The binder covers a patch of strands, loops and short helical segments on a CENP-V/GFA domain-containing protein from Pseudomonadota. This surface mixes acidic side chains with nonpolar ones and offers backbone groups for hydrogen bonding. The binder is a nanobody (VHH) that reaches it with all three CDR loops.

Target sequence: MKIYRGSCHCRRVKFEIRSNNIFEDIYRCDCSLCLKKAIVMKAEHKSHFNLLEGVEQLSSYKWNKMIAEHFFCQNCGVYTHHKRRRDPQQICINFACLDDVAMPDDANIGLADGANHD

Starting nanobody: EVQLVESGGGLVQPGGSLRLSCAASGFRISLFYMSWVRQAPGKGLEWIGRISSSGSTKYNPSLESLVTISRDNSKNTLYLQMNSLRAEDTATYYCARAGYGNKDSVEGLAYWGQGTTVTVSS

Structure prediction before any mutation:
């Protein structure tokens, strides 16, 4: 299992993930928030995610009756990750925040439904 | 690497039932829209339906009464249950994962399996 590091643009928020295949479970979501953010997400088990620096620099957004909590750097605005209450074992990261990892080919990016609604 | 492998096809009599399987690897099917598509001999592709990550299904209206899409996330496997089969249901059946685009048609599908053949004949 390899360790991958990621950060927001200003690098005040830093995290890492452990993954056997960094290109597995990569998707866009068709909910209204995700359409506006245009973010390619990577799903991972929460125990494989570690927030290293910048907890105090994170702001959160909760919109769908607090079903999901979305985090972004309050200084540079970059979205880093989100959590879901209905699946507390999972975390989703903004794939573009990973250091030294090229964006996957479009064919490897699937489509997830926007399970968060209201 | 993403792979989809269909199985469960074969010869079935008119009025019979059949359940097809699609084993997925390289991704978790619970995260994505997944579709079934078929192609009858000498015909174009026909979208059958899809299941969303939340388990919501949508079907081609012409087939809605005959088919049910389900999945078993622990086995990473998608299913197509077909009932009251007719000779016109003879086709190769494919499962596919949706890419970004039109999830309710064949045009938005990115990864495809090799297909499994169903023949409805007395």
């Amino acid at each position: 299992m390899k360790i991958y590091r990621g950060s927001c643009h200003c690098r005040r928020v830093k995290f890492e993930i452990r993954s056997n295949n960094i290109f597995e479970d990569i998707y866009r979501c068709d909910c209204s928030l995700c359409l506006k953010k245009a973010i390619v997400m990577k799903a991972e088990h929460k125990s494989h995610f570690n927030l290293l620096e910048g907890v105090e620099q994170l702001s959160s957004y909760k919109w769908n009756k607090m079903i999901a909590e979305h985090f972004f750097c309050q200084n540079c605005g970059v979205y880093t990750h989100h959590k879901r209450r209905r699946d507390p074992q999972q975390i989703c990261i903004n794939f573009a925040c990973l250091d030294d990892v090229a964006m996957p080919d479009d064919a490897n990016i699937g489509l997830a439904d926007g399970a968060n609604h209201d | 690497e993403v792979q989809l492998v269909e199985s469960g096809g074969g010869l079935v009599q008119p009025g019979g039932s059949l359940r097809l399987s699609c084993a997925a690897s390289g991704f978790r099917i619970s995260l994505f829209y997944m579709s079934w598509v078929r192609q009858a001999p000498g015909k174009g592709l026909e979208w059958i339906g899809r299941i969303s990550s939340s388990g919501s299904t949508k079907y081609n209206p012409s087939l809605e009464s005959l088919v049910t899409i389900s999945r078993d996330n622990s086995k990473n496997t998608l299913y197509l249950q077909m009932n009251s089969l007719r000779a016109e249901d003879t086709a190769t059946y494919y499962c596919a994962r949706a890419g970004y685009g039109n999830k309710d048609s064949v045009e938005g599908l990115a990864y495809w399996g090799q297909g499994t053949t169903v023949t409805v004949s007395s």

Residues are numbered sequentially along each chain, not by an antibody scheme. At the start, CDR1 lies across target D25 to Y27, D30 and G110 to D113, CDR2 meets target D113, and CDR3 reaches target residues including A107, N108 and L111. All structures and binding outcomes here are computed, and none has been checked by experiment. Each design is made from, and compared with, the best sequence so far, called the baseline.

## Design 1

F27->A + R97->E is predicted to diminish binding greatly. In the baseline, binder F27 grazes target E24 and D25, and binder R97 donates a hydrogen bond to the backbone of target N108. The mutant cannot be placed reliably. Glutamate cannot donate that bond, but the effects of the two mutations are not separable here.

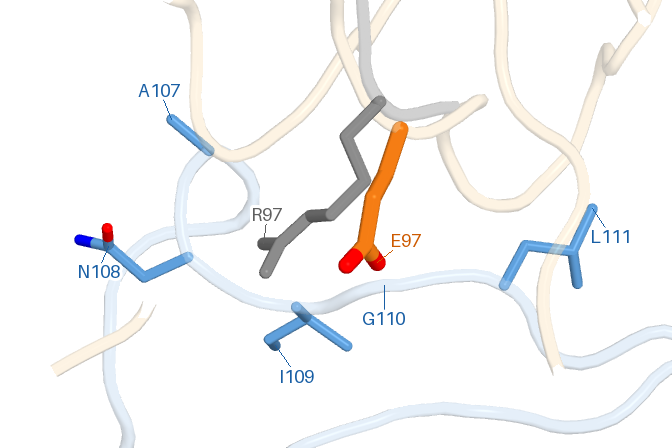
R97->E near target A107 to L111, with the old side chain in gray, the new one in orange and target residues in blue. The close-ups each come from a single predicted structure, whose polar contacts are dashed; a bond that most other predictions lack is treated as absent in the text.

## Design 2

S54->G leaves computed binding about the same. The CDR2 serine hydrogen bonds to target D113, and glycine reaches the same residue through its backbone, which may make the hydroxyl dispensable. The baseline keeps serine.

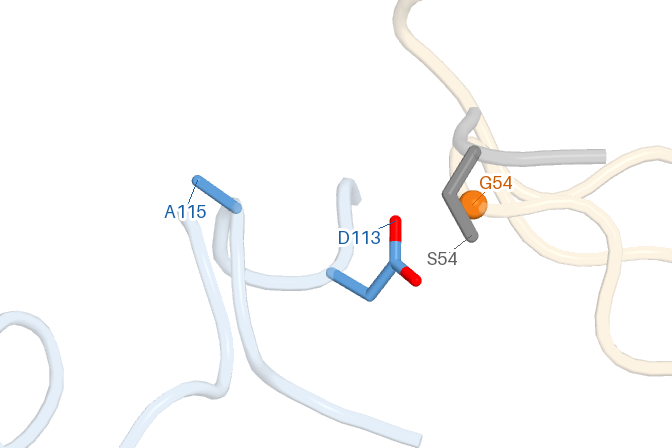
S54->G beside target D113 and A115.

## Design 3

With F32->W, computed binding goes down sharply. This CDR1 phenylalanine nestles against target D25, I26, Y27 and G110, bridging two stretches of the chain. No dependable complex emerges with tryptophan, suggesting that the larger ring does not fit.

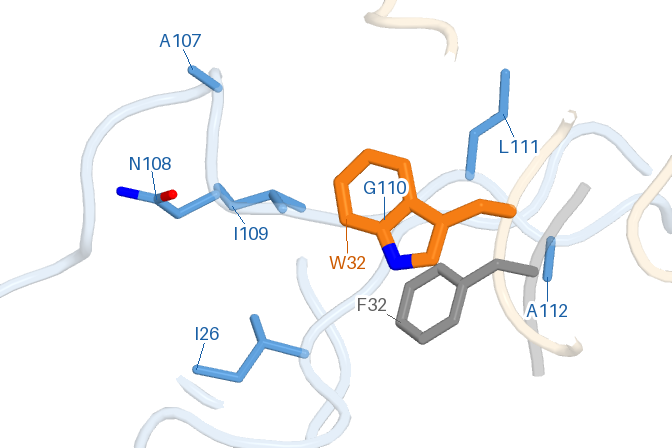
F32->W with target I26 and A107 to A112.

## Design 4

R28->E is expected to reduce affinity severely. Binder R28, in CDR1, forms a salt bridge and a backbone hydrogen bond with target D25, and also hydrogen bonds to target Q90. The mutant's position is uncertain, but repulsion between glutamate and D25 is a likely cause.

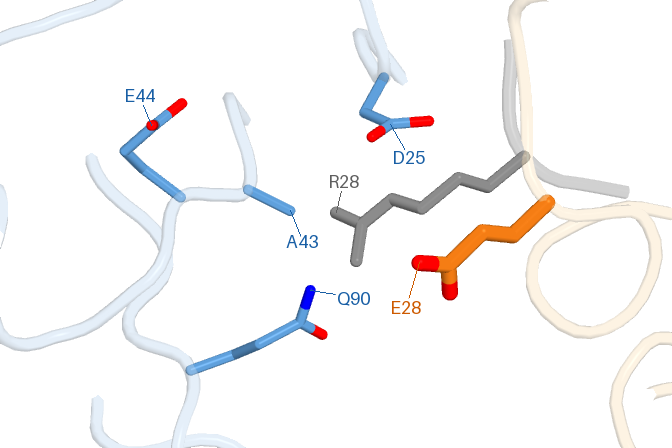
R28->E near target D25, A43, E44 and Q90.

## Design 5

A110->I is expected to hurt badly. The CDR3 alanine only brushes target A107, and the isoleucine variant has no trustworthy placement. So light a contact explains little, though a bulky, beta-branched side chain might crowd the site or distort the loop.

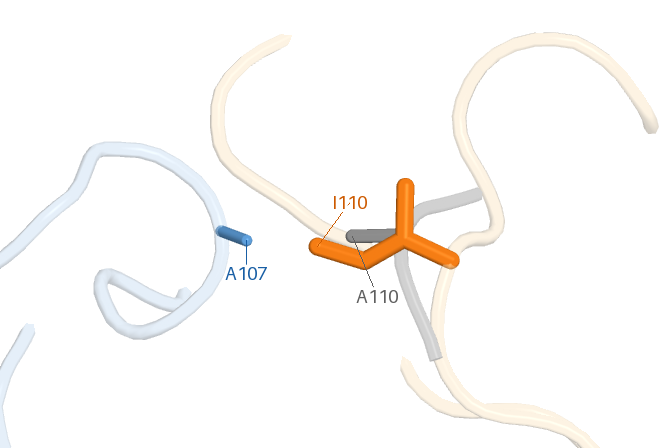
A110->I next to target A107.

## Design 6

Computed binding goes down steeply with Y33->H. This CDR1 tyrosine hydrogen bonds to target D30, rests against D30, L111, A112 and D113, and pairs its backbone with that of target L111. The mutant yields no reliable arrangement. Histidine is probably too short to reach D30 while covering the same surface.

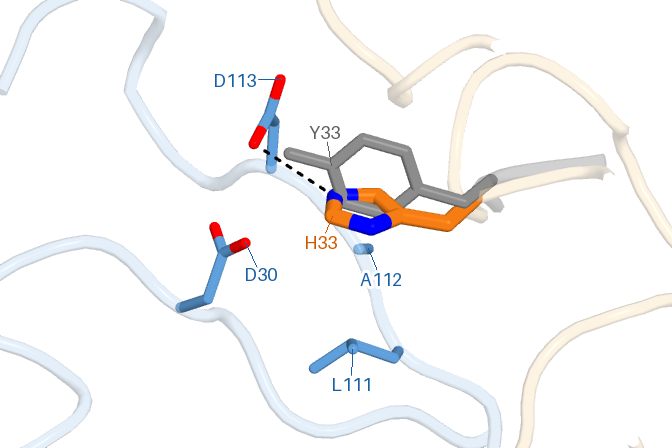
Y33->H among target D30, L111, A112 and D113.

## Design 7

R97->M is predicted to diminish binding. Methionine keeps much of the CDR3 arginine's length but has neither its charge nor a side-chain donor for the backbone of target N108. That may account for the loss, although the new complex is too uncertain to inspect.

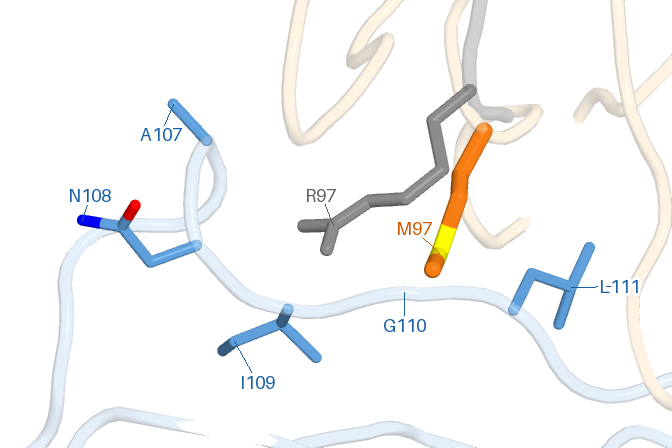
R97->M alongside target A107 to L111.

## Design 8

R28->T is expected to enhance affinity, and it enters the baseline. The binder gives up arginine's salt bridge to target D25 and its bond to target Q90. Threonine keeps the backbone hydrogen bond to D25 and adds one from its hydroxyl. A short donor may suit this aspartate better than a long, flexible cation.

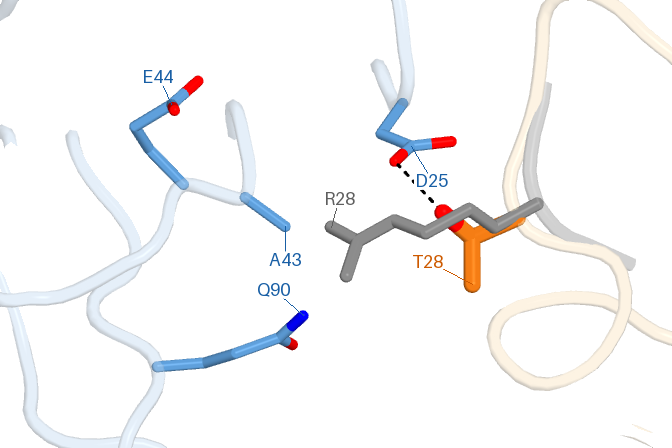
R28->T near target D25, A43, E44 and Q90.

## Design 9

G26->R + S52->K makes little difference to computed binding, and neither mutation is kept. Binder position 26 still only skims target E24. In CDR2, lysine replaces serine's hydrogen bond to target D113 with a salt bridge. Binder L31 gains contact with target Y27, and binder S54 a backbone bond to D113. Meanwhile binder Y33, R97 and K103 lose polar links to target D113, N108 and D30, respectively, so gains and losses may cancel.

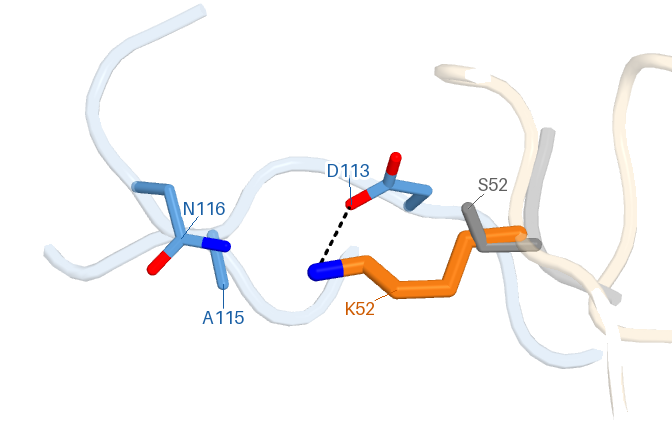
S52->K with target D113, A115 and N116.

## Design 10

A98->L is expected to hurt. Leucine preserves this CDR3 position's backbone hydrogen bond with target L111 and adds side-chain contact there, but binder K103 loses its own contact with L111. The added nonpolar bulk may displace a useful interaction.

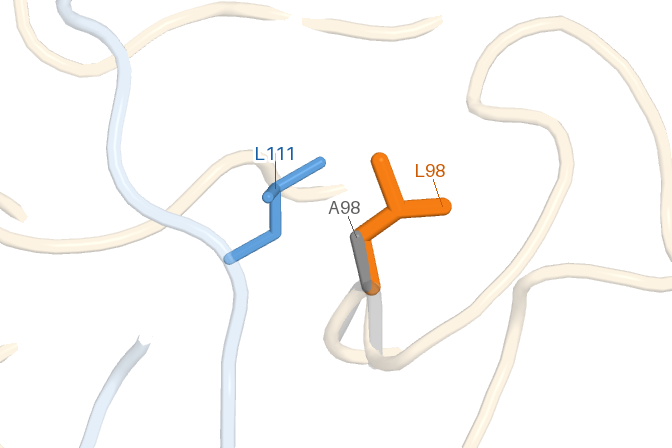
A98->L beside target L111.

## Design 11

With R97->G, computed binding goes down heavily. Glycine removes the side chain that bonds to the backbone of target N108, and the binder can no longer be positioned with confidence. The loss exceeds that with methionine on the earlier baseline, hinting that a long side chain also supports the base of CDR3.

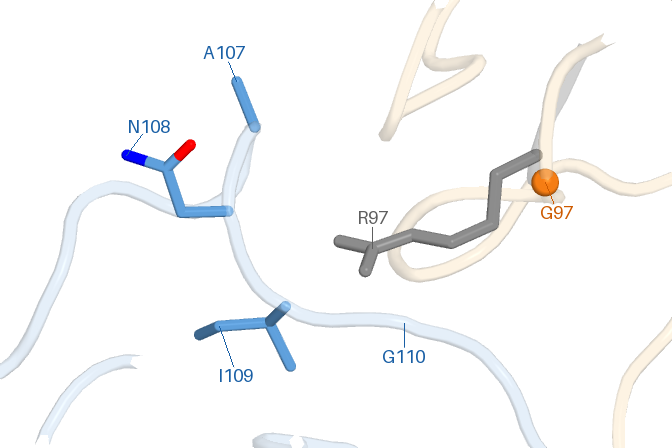
R97->G near target A107 to G110.

## Design 12

G101->R + A110->N is predicted to boost binding, and both CDR3 mutations are carried forward. Binder G101 had only a faint contact with target L111, whereas arginine forms a salt bridge with target D106. Asparagine sits against target A107, as alanine does in the preceding baseline. Binder Y100 gains contacts with target I109 and L111, while binder A98 loses its backbone bond to L111. Either mutation, or both, could be responsible for the improvement.

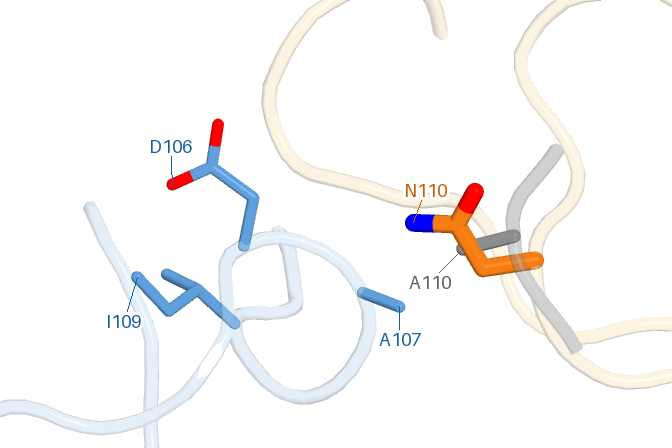
A110->N with target D106, A107 and I109.

## Design 13

S52->Y is expected to reduce affinity. Tyrosine still touches target D113 but lacks serine's hydrogen bond to it. Binder Y33 also loses its bond to D113 and its close fit against target D30, and binder Y111 parts from target A107. A restored backbone bond at binder A98 and a new contact at binder L31 apparently do not compensate. The large ring may disturb the polar network around D113.

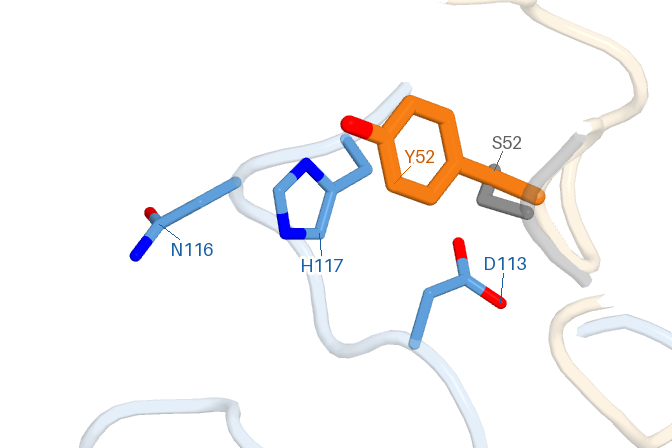
S52->Y near target D113, N116 and H117.

## Design 14

Computed binding goes down with G26->L. Both residues make only glancing contact with target E24, so the contacts do not explain the result.

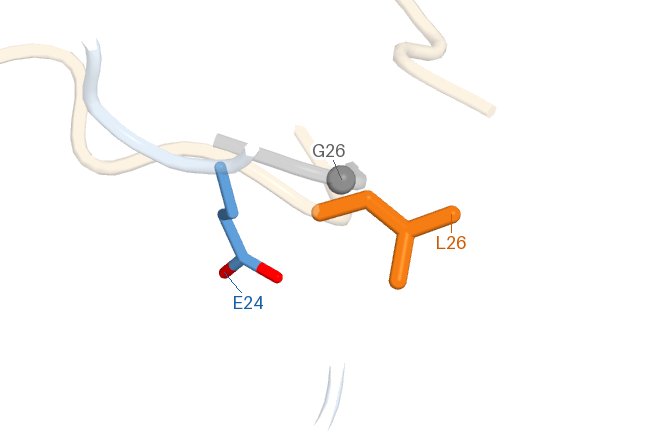
G26->L beside target E24.

## Design 15

F32->W, now on a baseline carrying T28, R101 and N110, is again predicted to diminish binding greatly. Phenylalanine's fit against target D25, I26, Y27 and G110 gives way to an unresolved complex. The same result in two backgrounds supports a size limit at this site.

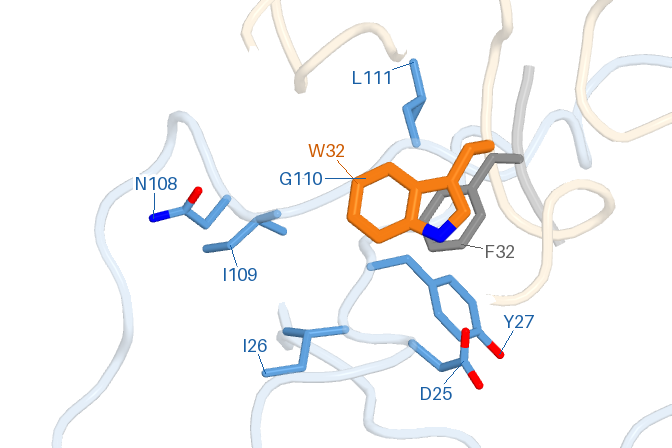
F32->W with target D25 to Y27 and N108 to L111.

## Design 16

F27->K is expected to hurt. Where phenylalanine hardly reaches target E24 and D25, lysine lies against both and forms a salt bridge with D25. Binder E1, L31 and F32 also gain contacts. However, binder T28 loses its hydrogen bonds to D25, and L31 leaves that residue too. The new charge pair seems to come at the cost of a better CDR1 arrangement.

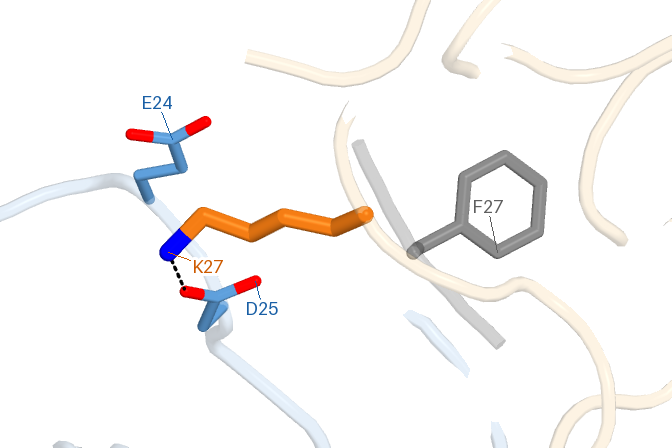
F27->K near target E24 and D25, with the old binder superimposed on the new pose.

## Design 17

T28->A + L31->I is expected to reduce affinity. Alanine keeps the backbone hydrogen bond to target D25 but has no hydroxyl to offer it. Isoleucine stays against D25 and trades leucine's contacts with target A43 and R84 for target Y27, while binder Y111 loses contact with target A107. The missing hydroxyl is a plausible cause, but this design does not isolate it.

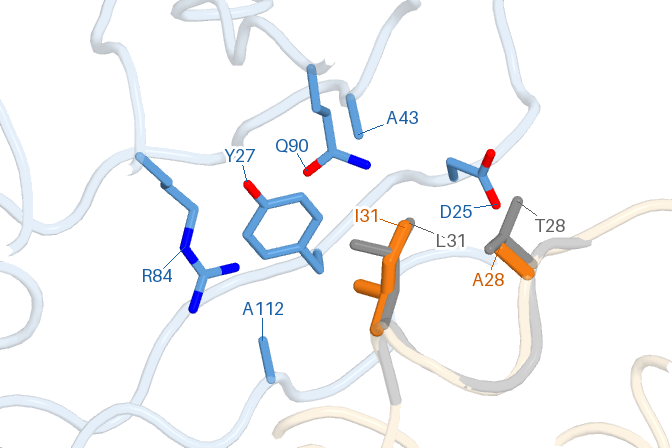
T28->A + L31->I among target D25, Y27, A43, R84, Q90 and A112.

## Design 18

With A98->Q, computed binding goes up, and the mutation is kept. Alanine in this baseline is only loosely in touch with target G110 and L111. Glutamine lies against L111 and restores the backbone hydrogen bond with it, although binder Y100 loses contact with L111 and binder R101 loses its salt bridge to target D106. Leucine makes the same contacts in design 10 yet fares worse than its baseline. One possible reason is that it has no missing bond to restore and displaces binder K103 from L111, which glutamine does not.

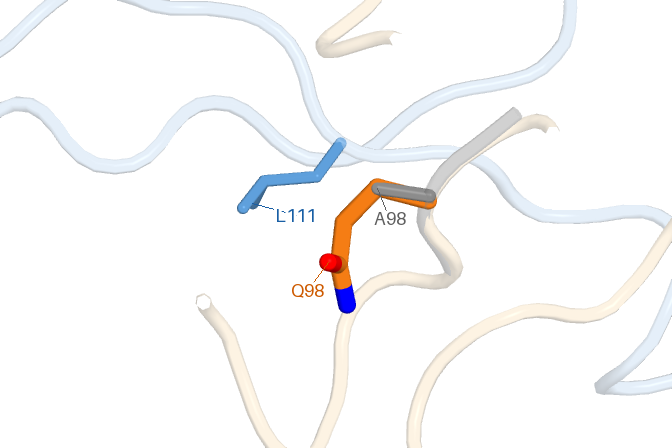
A98->Q beside target L111.

## What the predictions favor

The best design is design 18, which carries R28->T + A98->Q + G101->R + A110->N. Its computed binding is far above that of the start, and its interface is modelled with confidence.

Final nanobody: EVQLVESGGGLVQPGGSLRLSCAASGFTISLFYMSWVRQAPGKGLEWIGRISSSGSTKYNPSLESLVTISRDNSKNTLYLQMNSLRAEDTATYYCARQGYRNKDSVEGLNYWGQGTTVTVSS

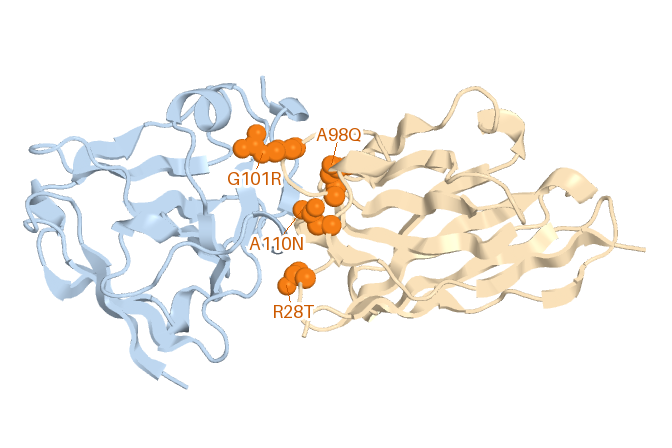
The whole final complex, with the target in pale blue, the binder in pale orange and side chains that differ from the start as orange spheres.

In CDR1, the predictions favor two aromatic anchors: F32 between target I26, Y27 and G110, and Y33 spanning target D30 and L111 to D113. At binder position 28, a short hydroxyl-bearing side chain serves target D25 best of those tried. In CDR2, serines 52 to 54 supply hydrogen bonds around target D113. Glycine is tolerated at 54, as is lysine at 52 when paired with G26->R.

In CDR3, the predictions favor R97 for the backbone of target N108 and Q98 against target L111. Binder R101 and N110 are supported only as a pair, with N110 bonding to the backbone of target A107 in the final model. Binder Y100, K103 and Y111 engage target D106, D30 and N108, respectively, among other neighbors, but are never varied.

The predictions argue against an acid at binder position 28, a larger ring at 32, histidine at 33, and removal of the arginine at 97. They also disfavor leucine at 26 or 98, lysine at 27, tyrosine at 52 and isoleucine at 110. Despite the acidic surface, an extra salt bridge is no dependable route to better computed binding, and well-fitted rings and preserved hydrogen bonds appear to matter more.